Q: The target is an AraC effector-binding domain-containing protein from Corynebacterium. Which part of its surface does the antibody cover?

Target sequence: MKIEMTTVPAHHILSIRDTVPLDSIPTFLKPSYERIEALVNEAGIKEEACRAYTYSMSPDEIDIAAAYVIAEQDLDVIRAAVEESNNSDSNGAFGGLELIEFDERNAAMTVHHGSYNKLGDSWSAFAQELATEGFKVSEPTFEDYVDRGDDSSTAEAVTNLYWYLSH

Starting antibody Fv: VH: QVQLVQSGAEVKKPGSSVKVSCEASGVDLDDYIYSWVRQAPGQGLEWMGGIDPAEGETNYAQKFQGRVTITADGLTSTVYMELSRLRSEDTAVYFCARWLNYGGGLFNAFDIWGQGTMVTVSA VL: DIQMTQSPSSLSASVGDRVTITCRASQSIQKNLNWYQQKPGKAPSLLIFSADFLRSGVPSRFSGSGSGTDFTLTISSLQPEDFATYYCQQKKGDYITFGQGTKVEIK

Predicted starting complex, target first:
Amino acid sequence: MKIEMTTVPAHHILSIRDTVPLDSIPTFLKPSYERIEALVNEAGIKEEACRAYTYSMSPDEIDIAAAYVIAEQDLDVIRAAVEESNNSDSNGAFGGLELIEFDERNAAMTVHHGSYNKLGDSWSAFAQELATEGFKVSEPTFEDYVDRGDDSSTAEAVTNLYWYLSH
Amino acid sequence: QVQLVQSGAEVKKPGSSVKVSCEASGVDLDDYIYSWVRQAPGQGLEWMGGIDPAEGETNYAQKFQGRVTITADGLTSTVYMELSRLRSEDTAVYFCARWLNYGGGLFNAFDIWGQGTMVTVSA
Amino acid sequence: DIQMTQSPSSLSASVGDRVTITCRASQSIQKNLNWYQQKPGKAPSLLIFSADFLRSGVPSRFSGSGSGTDFTLTISSLQPEDFATYYCQQKKGDYITFGQGTKVEIK
């Protein structure tokens, strides 16, 4: 496994975050991305990236967010759209839309190719390598879906895995 | 609620083939990995093989290589297992099972099983 | 291939007894071992994953331990509903094997 040390720039995410059972990750993420996509499309903007952030995990559940990275120039439009959506919408089972800011931080990164069903294997190998190398890591982690493949197959998908390093 | 619903019992003659279906309701088939596990009467569990529908990738136990074919149809959310050149020792209950690998490999197990399909091979 | 050997093949015990079932792998599988319960006429169900993590909804009288080649499933106080066959299972790469099973009978 090849690991790159990099700097994740400061950024903002439009996100839906919840704590869900581990076997419910796909059924949480898919509707959440649909809600985020609908808002972004209605606002007439294009996201910079599609990601999933993990804030904590236990044997039973995961604190996870579906997220779109929003360009600085689009923040005012998105902030207004979020306020309108939350005021007029009954809150869904997965919580409301939030705009969250991240500072620039150093991270370790590795590349996962192919099926999302094998991401756990890549995360496990990544964690093991970071521990072996003696890196001190912190939360959150995130998956950056660089290339989602086509609608019928994830065989060509490319996902970058990020683990923030401790300050 | 997620369920794996399998096709009904089959009675087959030696030398023929059987195709068992497993429908995954409530989820996108491509989000999971599926396996077939059989159990002869009074015997233990025996893994036959599995499929990752997202990639179309299959893996088979050596014992079944060349006789088993596992396929998936995303339009009907159904996984199939076909076993050819049946023998009397292929009489068993055939289970489909969903494999879940999340949380950095912490959860790495069969989390949901179908009800099983009895296949009887007799002359 | 990795062989999984369970011991004993069967046992009888009384309600309230402590029951211990062992599983041995032919080579190290670290903590990549799961335990399943199968009641007569039913599909198996997951009890324990990654050697010692209890599946949500499984009673706390069940516990797992071990790493490497030697693993144990323990029922601290056997209940009538624990009459079942128990299987260990490992995965290395894309290949899966089960132990031969341990039948637990209530006296």

A: It covers a patch of helices and loops, with the heavy chain reaching target Pro26, Lys30 and the stretch from Ser115 to Asp121, and the light chain resting on target Pro59. Numbering runs sequentially along each chain. All structures and binding effects here are model predictions, not laboratory measurements.

Q: What do heavy Y32R and D52S do?

A: The pair scores far below the starting design, which remains the parent. Heavy Tyr32 in CDR-H1 lies against target Pro26, and heavy Asp52 in CDR-H2 hydrogen-bonds to target Ser115 and Asn117. The mutant has no reliable pose, so its contacts cannot be read.

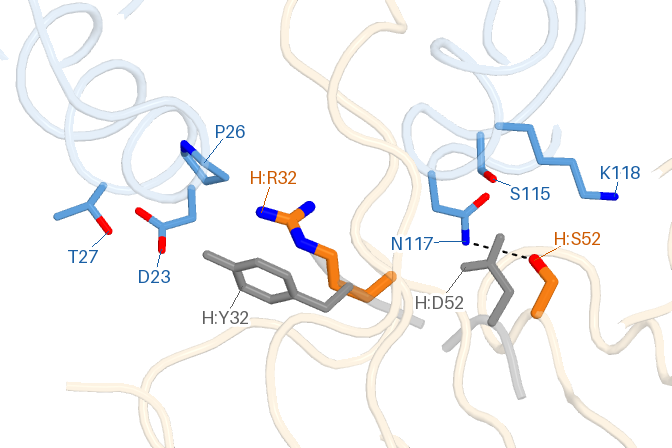
Heavy Y32R and D52S near target Pro26, Ser115 and Asn117, with old side chains gray, new ones orange and target residues blue. Only one of the repeated predictions is pictured each time, with dashes for its possible hydrogen bonds; the text counts only contacts that most of the models share.

Q: And heavy G104L, in CDR-H3?

A: Predicted affinity rises, making this the parent. Glycine only grazes the target, whereas leucine packs against target Met57 and Trp123. Covering these hydrophobic side chains apparently outweighs a lost backbone hydrogen bond between heavy Gly105 and target Gly120.

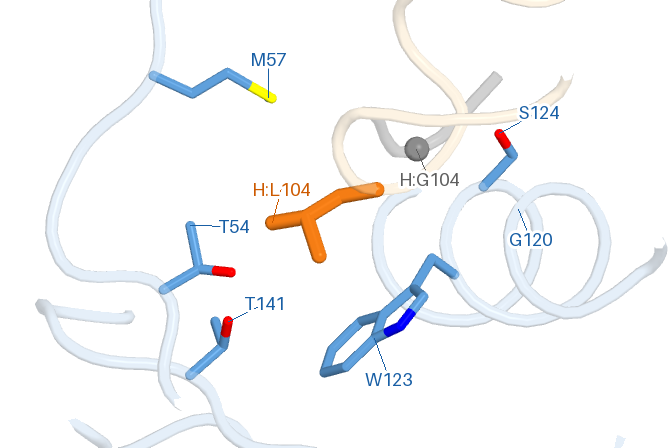
Heavy G104L with target Met57 and Trp123.

Q: What about heavy G103R with light L54A?

A: This is inferior by the score and is dropped. Heavy Gly103 skims target Leu22, Ile25, Met57 and Ile62, while arginine reaches target Glu143 for a salt bridge and Tyr145 for a hydrogen bond. Light position 54 goes from no steady contact to brushing target Pro59. Burying a charge in hydrophobic surroundings may cost more than those bonds return.

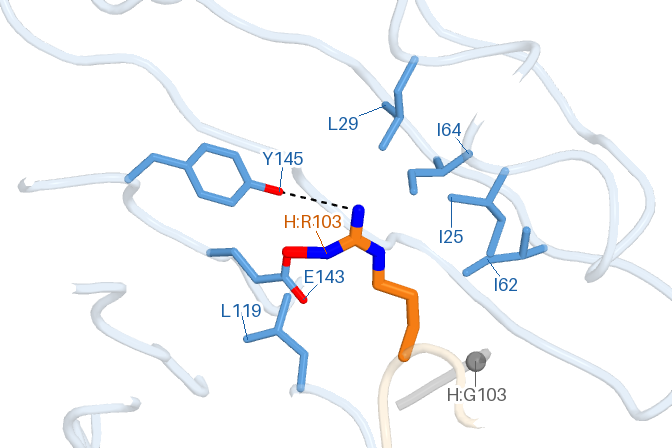
Heavy G103R with target Ile25, Ile62, Glu143 and Tyr145.

Q: How do heavy Y102K and G103A fare?

A: They score level with the parent, which stays. The pose shifts: heavy Lys102 lies against target Asn117, giving up tyrosine's packing on target Ile25 and Pro26. Heavy Ala103 meets target Leu119 and bonds backbone to backbone with target Gly120. CDR-H1 loses its hydrogen bonds to target Asn117 as others form, so gains and losses seem to cancel.

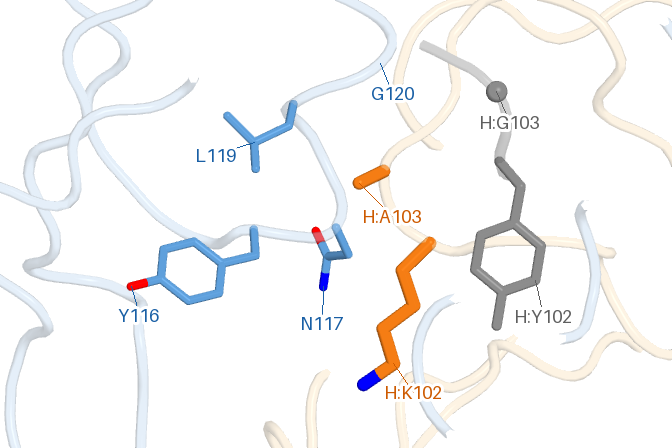
Heavy Y102K and G103A near target Asn117, Leu119 and Gly120, with the old binder laid onto the new pose.

Q: What happens with heavy D31E?

A: It is expected to reduce affinity and is discarded. Heavy Asp31 forms a salt bridge with target Lys30, but glutamate merely brushes target Asn117. The charge is unchanged, so the extra methylene probably misplaces the carboxylate.

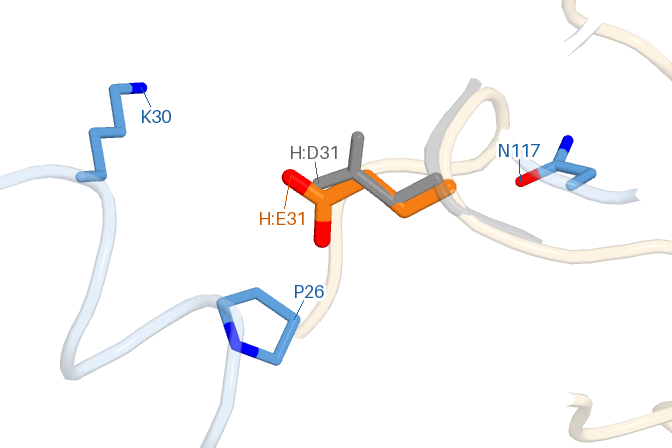
Heavy D31E with target Pro26, Lys30 and Asn117.

Q: And heavy D31Y with A54N?

A: The predicted effect is negative, so the parent stands. Heavy Tyr31 lies against target Pro26 and Lys30 but cannot form the salt bridge. Heavy Asn54 hydrogen-bonds to target Thr154, which alanine only grazes in this parent. Both replacements of heavy Asp31 lose the bridge, suggesting that it matters.

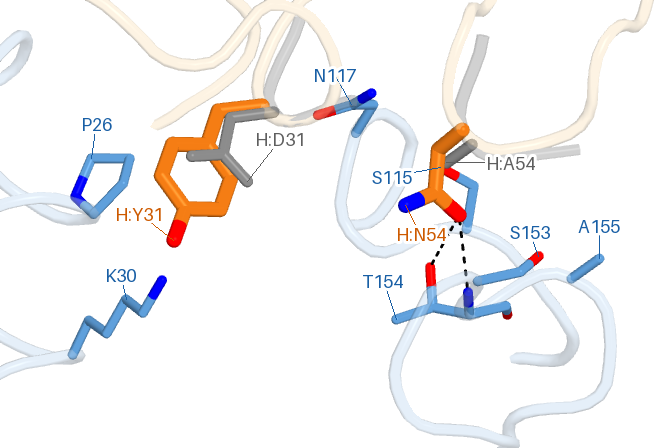
Heavy D31Y and A54N with target Pro26, Lys30 and Thr154.

Q: What follows from heavy I33G and N101S?

A: Predicted affinity falls sharply, and neither is kept. Heavy Ile33 packs against target Asn117 and Lys118, while heavy Asn101 sits on target Gly120 and hydrogen-bonds to target Asp121. Shortening both plausibly removes support along this helix, though no dependable pose emerges to show it.

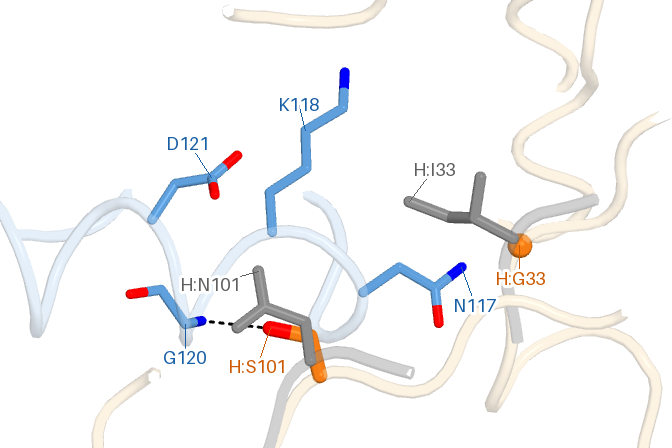
Heavy I33G and N101S with target Asn117, Lys118, Gly120 and Asp121.

Q: How about light F53W and K91R?

A: The pair is superior by the score and joins the parent. Light Trp53 in CDR-L2 keeps phenylalanine's contact with target Pro59, and light Arg91 in CDR-L3 keeps lysine's salt bridge to target Asp121. Heavy Asn108 gains a hydrogen bond to that aspartate, and light Ser56 meets target Asp60. A broader ring or a guanidinium group may fit better; neither is tested alone.

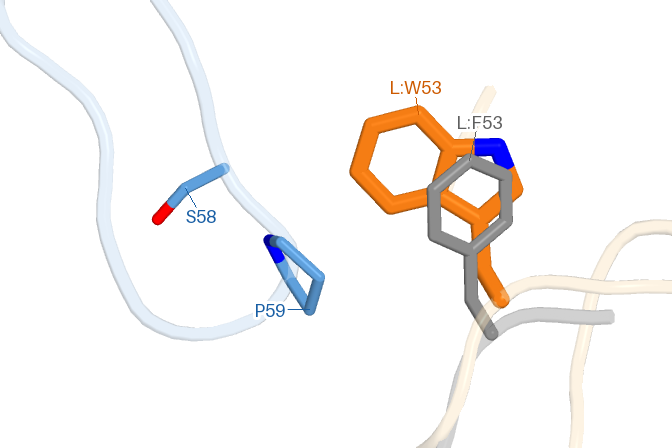
Light F53W beside target Ser58 and Pro59.

Q: What does heavy Y32R do alongside D111N?

A: The design scores far below the parent and is set aside. Heavy Arg32 retains the backbone hydrogen bond to target Asn117 and adds one to the backbone of target Asp23. Heavy Asn111 removes a negative charge near that aspartate, which ought to help. The contacts do not explain the drop, although Y32R is common to two large losses.

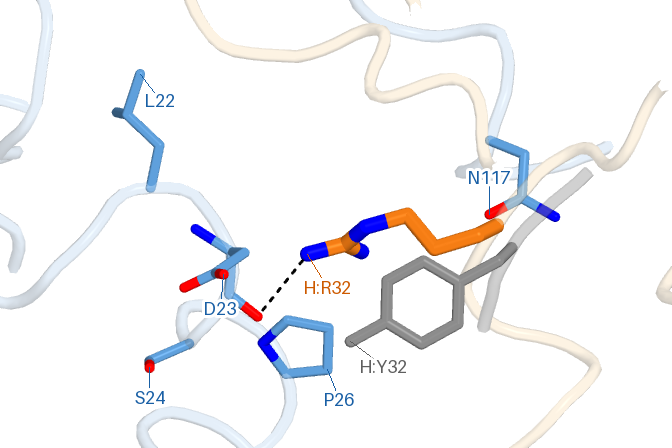
Heavy Y32R with target Asp23, Pro26 and Asn117.

Q: And heavy E55M with G105E?

A: The predicted effect is strongly negative, leaving the parent unchanged. Methionine keeps heavy Glu55's packing against target Ser115 and Ala155, but loses its hydrogen bond to the Ser115 backbone and its salt bridge to target Lys118. Heavy Glu105 only skims target Ser124 and Ala127. Lost polar bonds, an unpaired charge or lost glycine flexibility could each contribute.

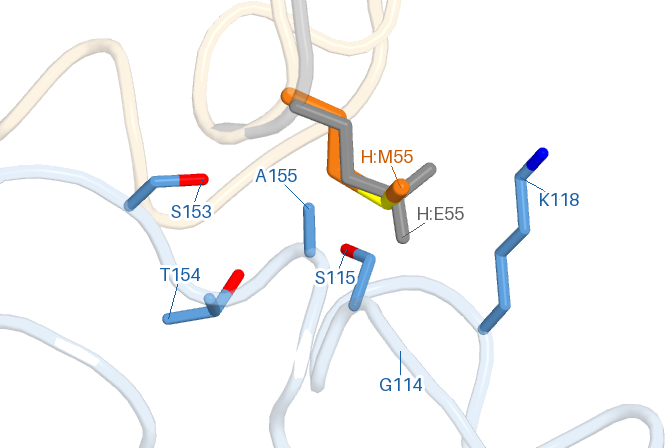
Heavy E55M with target Ser115, Lys118 and Ala155.

Q: What comes of heavy D30E and F107I?

A: They are expected to enhance affinity, and both carry forward. Heavy Glu30 keeps the backbone hydrogen bond to target Asn117 and reaches target Lys30 for a salt bridge. Heavy Ile107 packs against target Leu22, as phenylalanine does. Their separate contributions are unresolved.

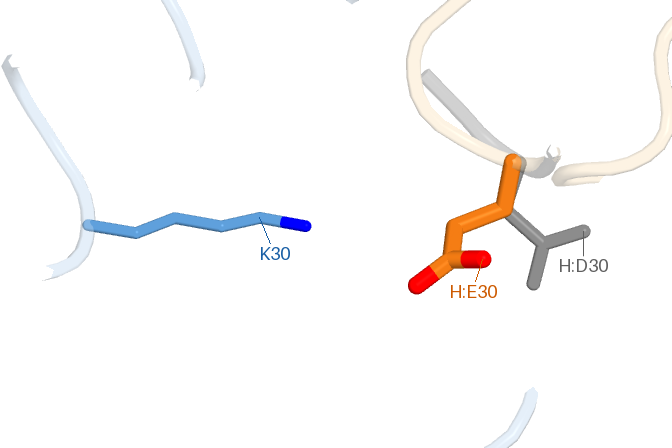
Heavy D30E with target Lys30.

Q: How do heavy Y34W and E55D compare?

A: They score above the parent and enter it. Neither residue at heavy position 34 steadily touches the target. Heavy Glu55 bonds to the backbone of target Ser115 but, in this parent, lacks the bridge to target Lys118. Aspartate trades that bond for the bridge, and heavy Asp52 also pairs with the lysine. The shorter acid may organize this cluster better, though tryptophan could help indirectly.

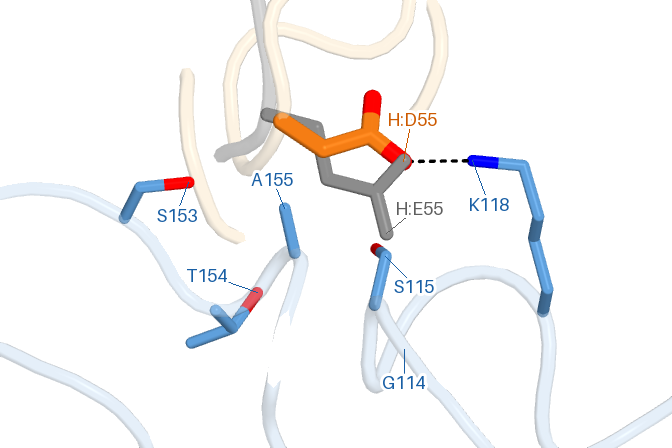
Heavy E55D with target Ser115, Lys118 and Ala155.

Q: What about heavy A54G with light N32Q?

A: Predicted affinity holds steady, so the parent stays. Heavy Ala54 hydrogen-bonds through its backbone to target Ser153 and Thr154, while glycine bonds only to Thr154. Light position 32 makes no lasting contact either way.

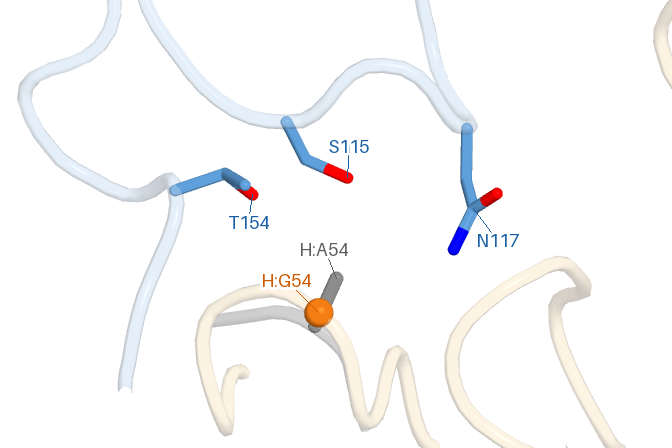
Heavy A54G with target Ser115, Asn117 and Thr154.

Q: And heavy A54G alone?

A: The predicted effect is neutral, and it is not adopted. The same backbone bonds to target Thr154 form, suggesting that the methyl group adds little and that light N32Q masks nothing.

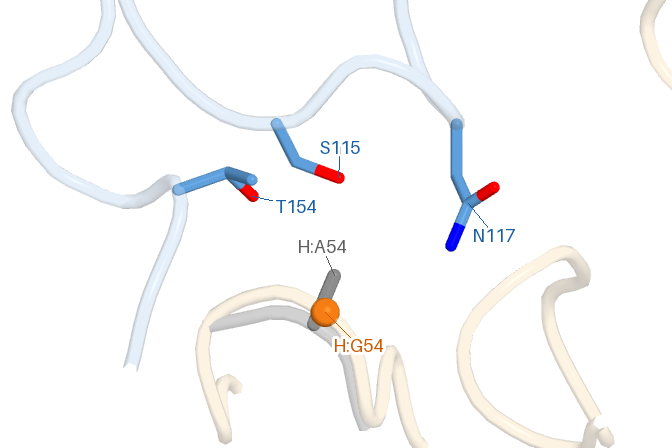
Heavy A54G beside target Thr154.

Q: What do heavy E30D and I33L do?

A: They tie with the parent by the score and are left out. Heavy position 30 keeps its backbone bond to target Asn117, and leucine packs on that residue as isoleucine does. Heavy Glu30's salt bridge is already absent in this parent, which cautions against crediting it for the earlier gain.

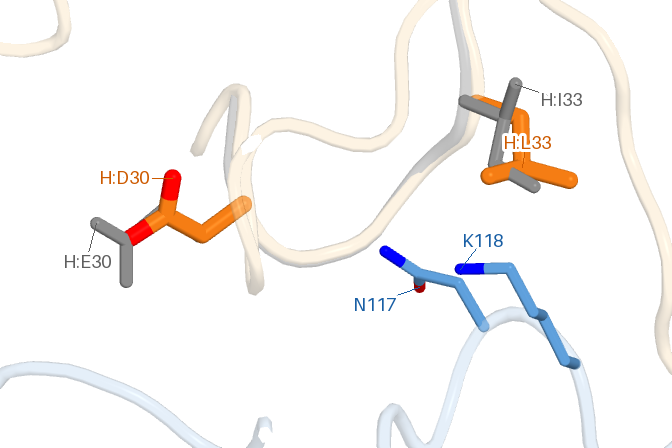
Heavy I33L and E30D near target Asn117 and Lys118.

Q: And heavy E57S with I107E?

A: Predicted affinity falls, so the parent is retained. Heavy Ser57 offers target Lys118 a hydrogen bond in place of a salt bridge, and heavy Glu107 loses isoleucine's packing on target Leu22. Heavy Asn101 also loses its bond to target Asp121. Both substitutions plausibly suit their partners less well.

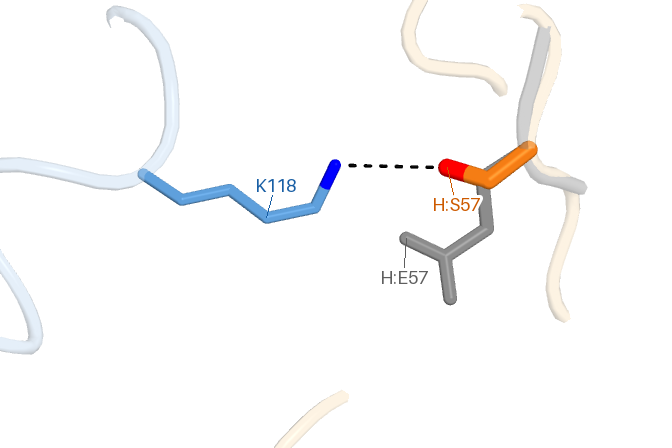
Heavy E57S with target Lys118.

Q: Which design is best overall?

A: It carries heavy D30E, Y34W, E55D, G104L and F107I with light F53W and K91R. It scores far above the start, and its predicted interface is confident.

Final sequence: VH: QVQLVQSGAEVKKPGSSVKVSCEASGVDLEDYIWSWVRQAPGQGLEWMGGIDPADGETNYAQKFQGRVTITADGLTSTVYMELSRLRSEDTAVYFCARWLNYGLGLINAFDIWGQGTMVTVSA VL: DIQMTQSPSSLSASVGDRVTITCRASQSIQKNLNWYQQKPGKAPSLLIFSADWLRSGVPSRFSGSGSGTDFTLTISSLQPEDFATYYCQQRKGDYITFGQGTKVEIK

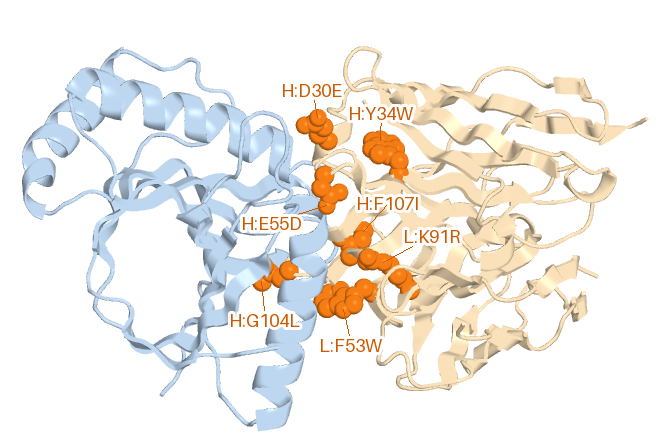
The final complex, with the target pale blue, the binder pale orange and side chains that differ from the start as orange spheres.

Q: What does this target want from a binder?

A: The predictions favor acids facing its lysines: heavy Asp31 at target Lys30, and heavy Asp52, Asp55 and Glu57 around target Lys118. Target Asp121 suits heavy Asn101 and light Arg91. Hydrophobic side chains are favored at heavy 107 against target Leu22, at heavy 33 against target Asn117, and at light 53 against target Pro59. Heavy Leu104, against target Met57 and Trp123, is the one gain traced to a single mutation.

The predictions argue against lengthening heavy Asp31. Less firmly, since these mutations come in pairs, they disfavor removing the acids around target Lys118, shrinking heavy 33 and 101, and placing arginine at heavy 32 or 103 or glutamate at heavy 105 or 107.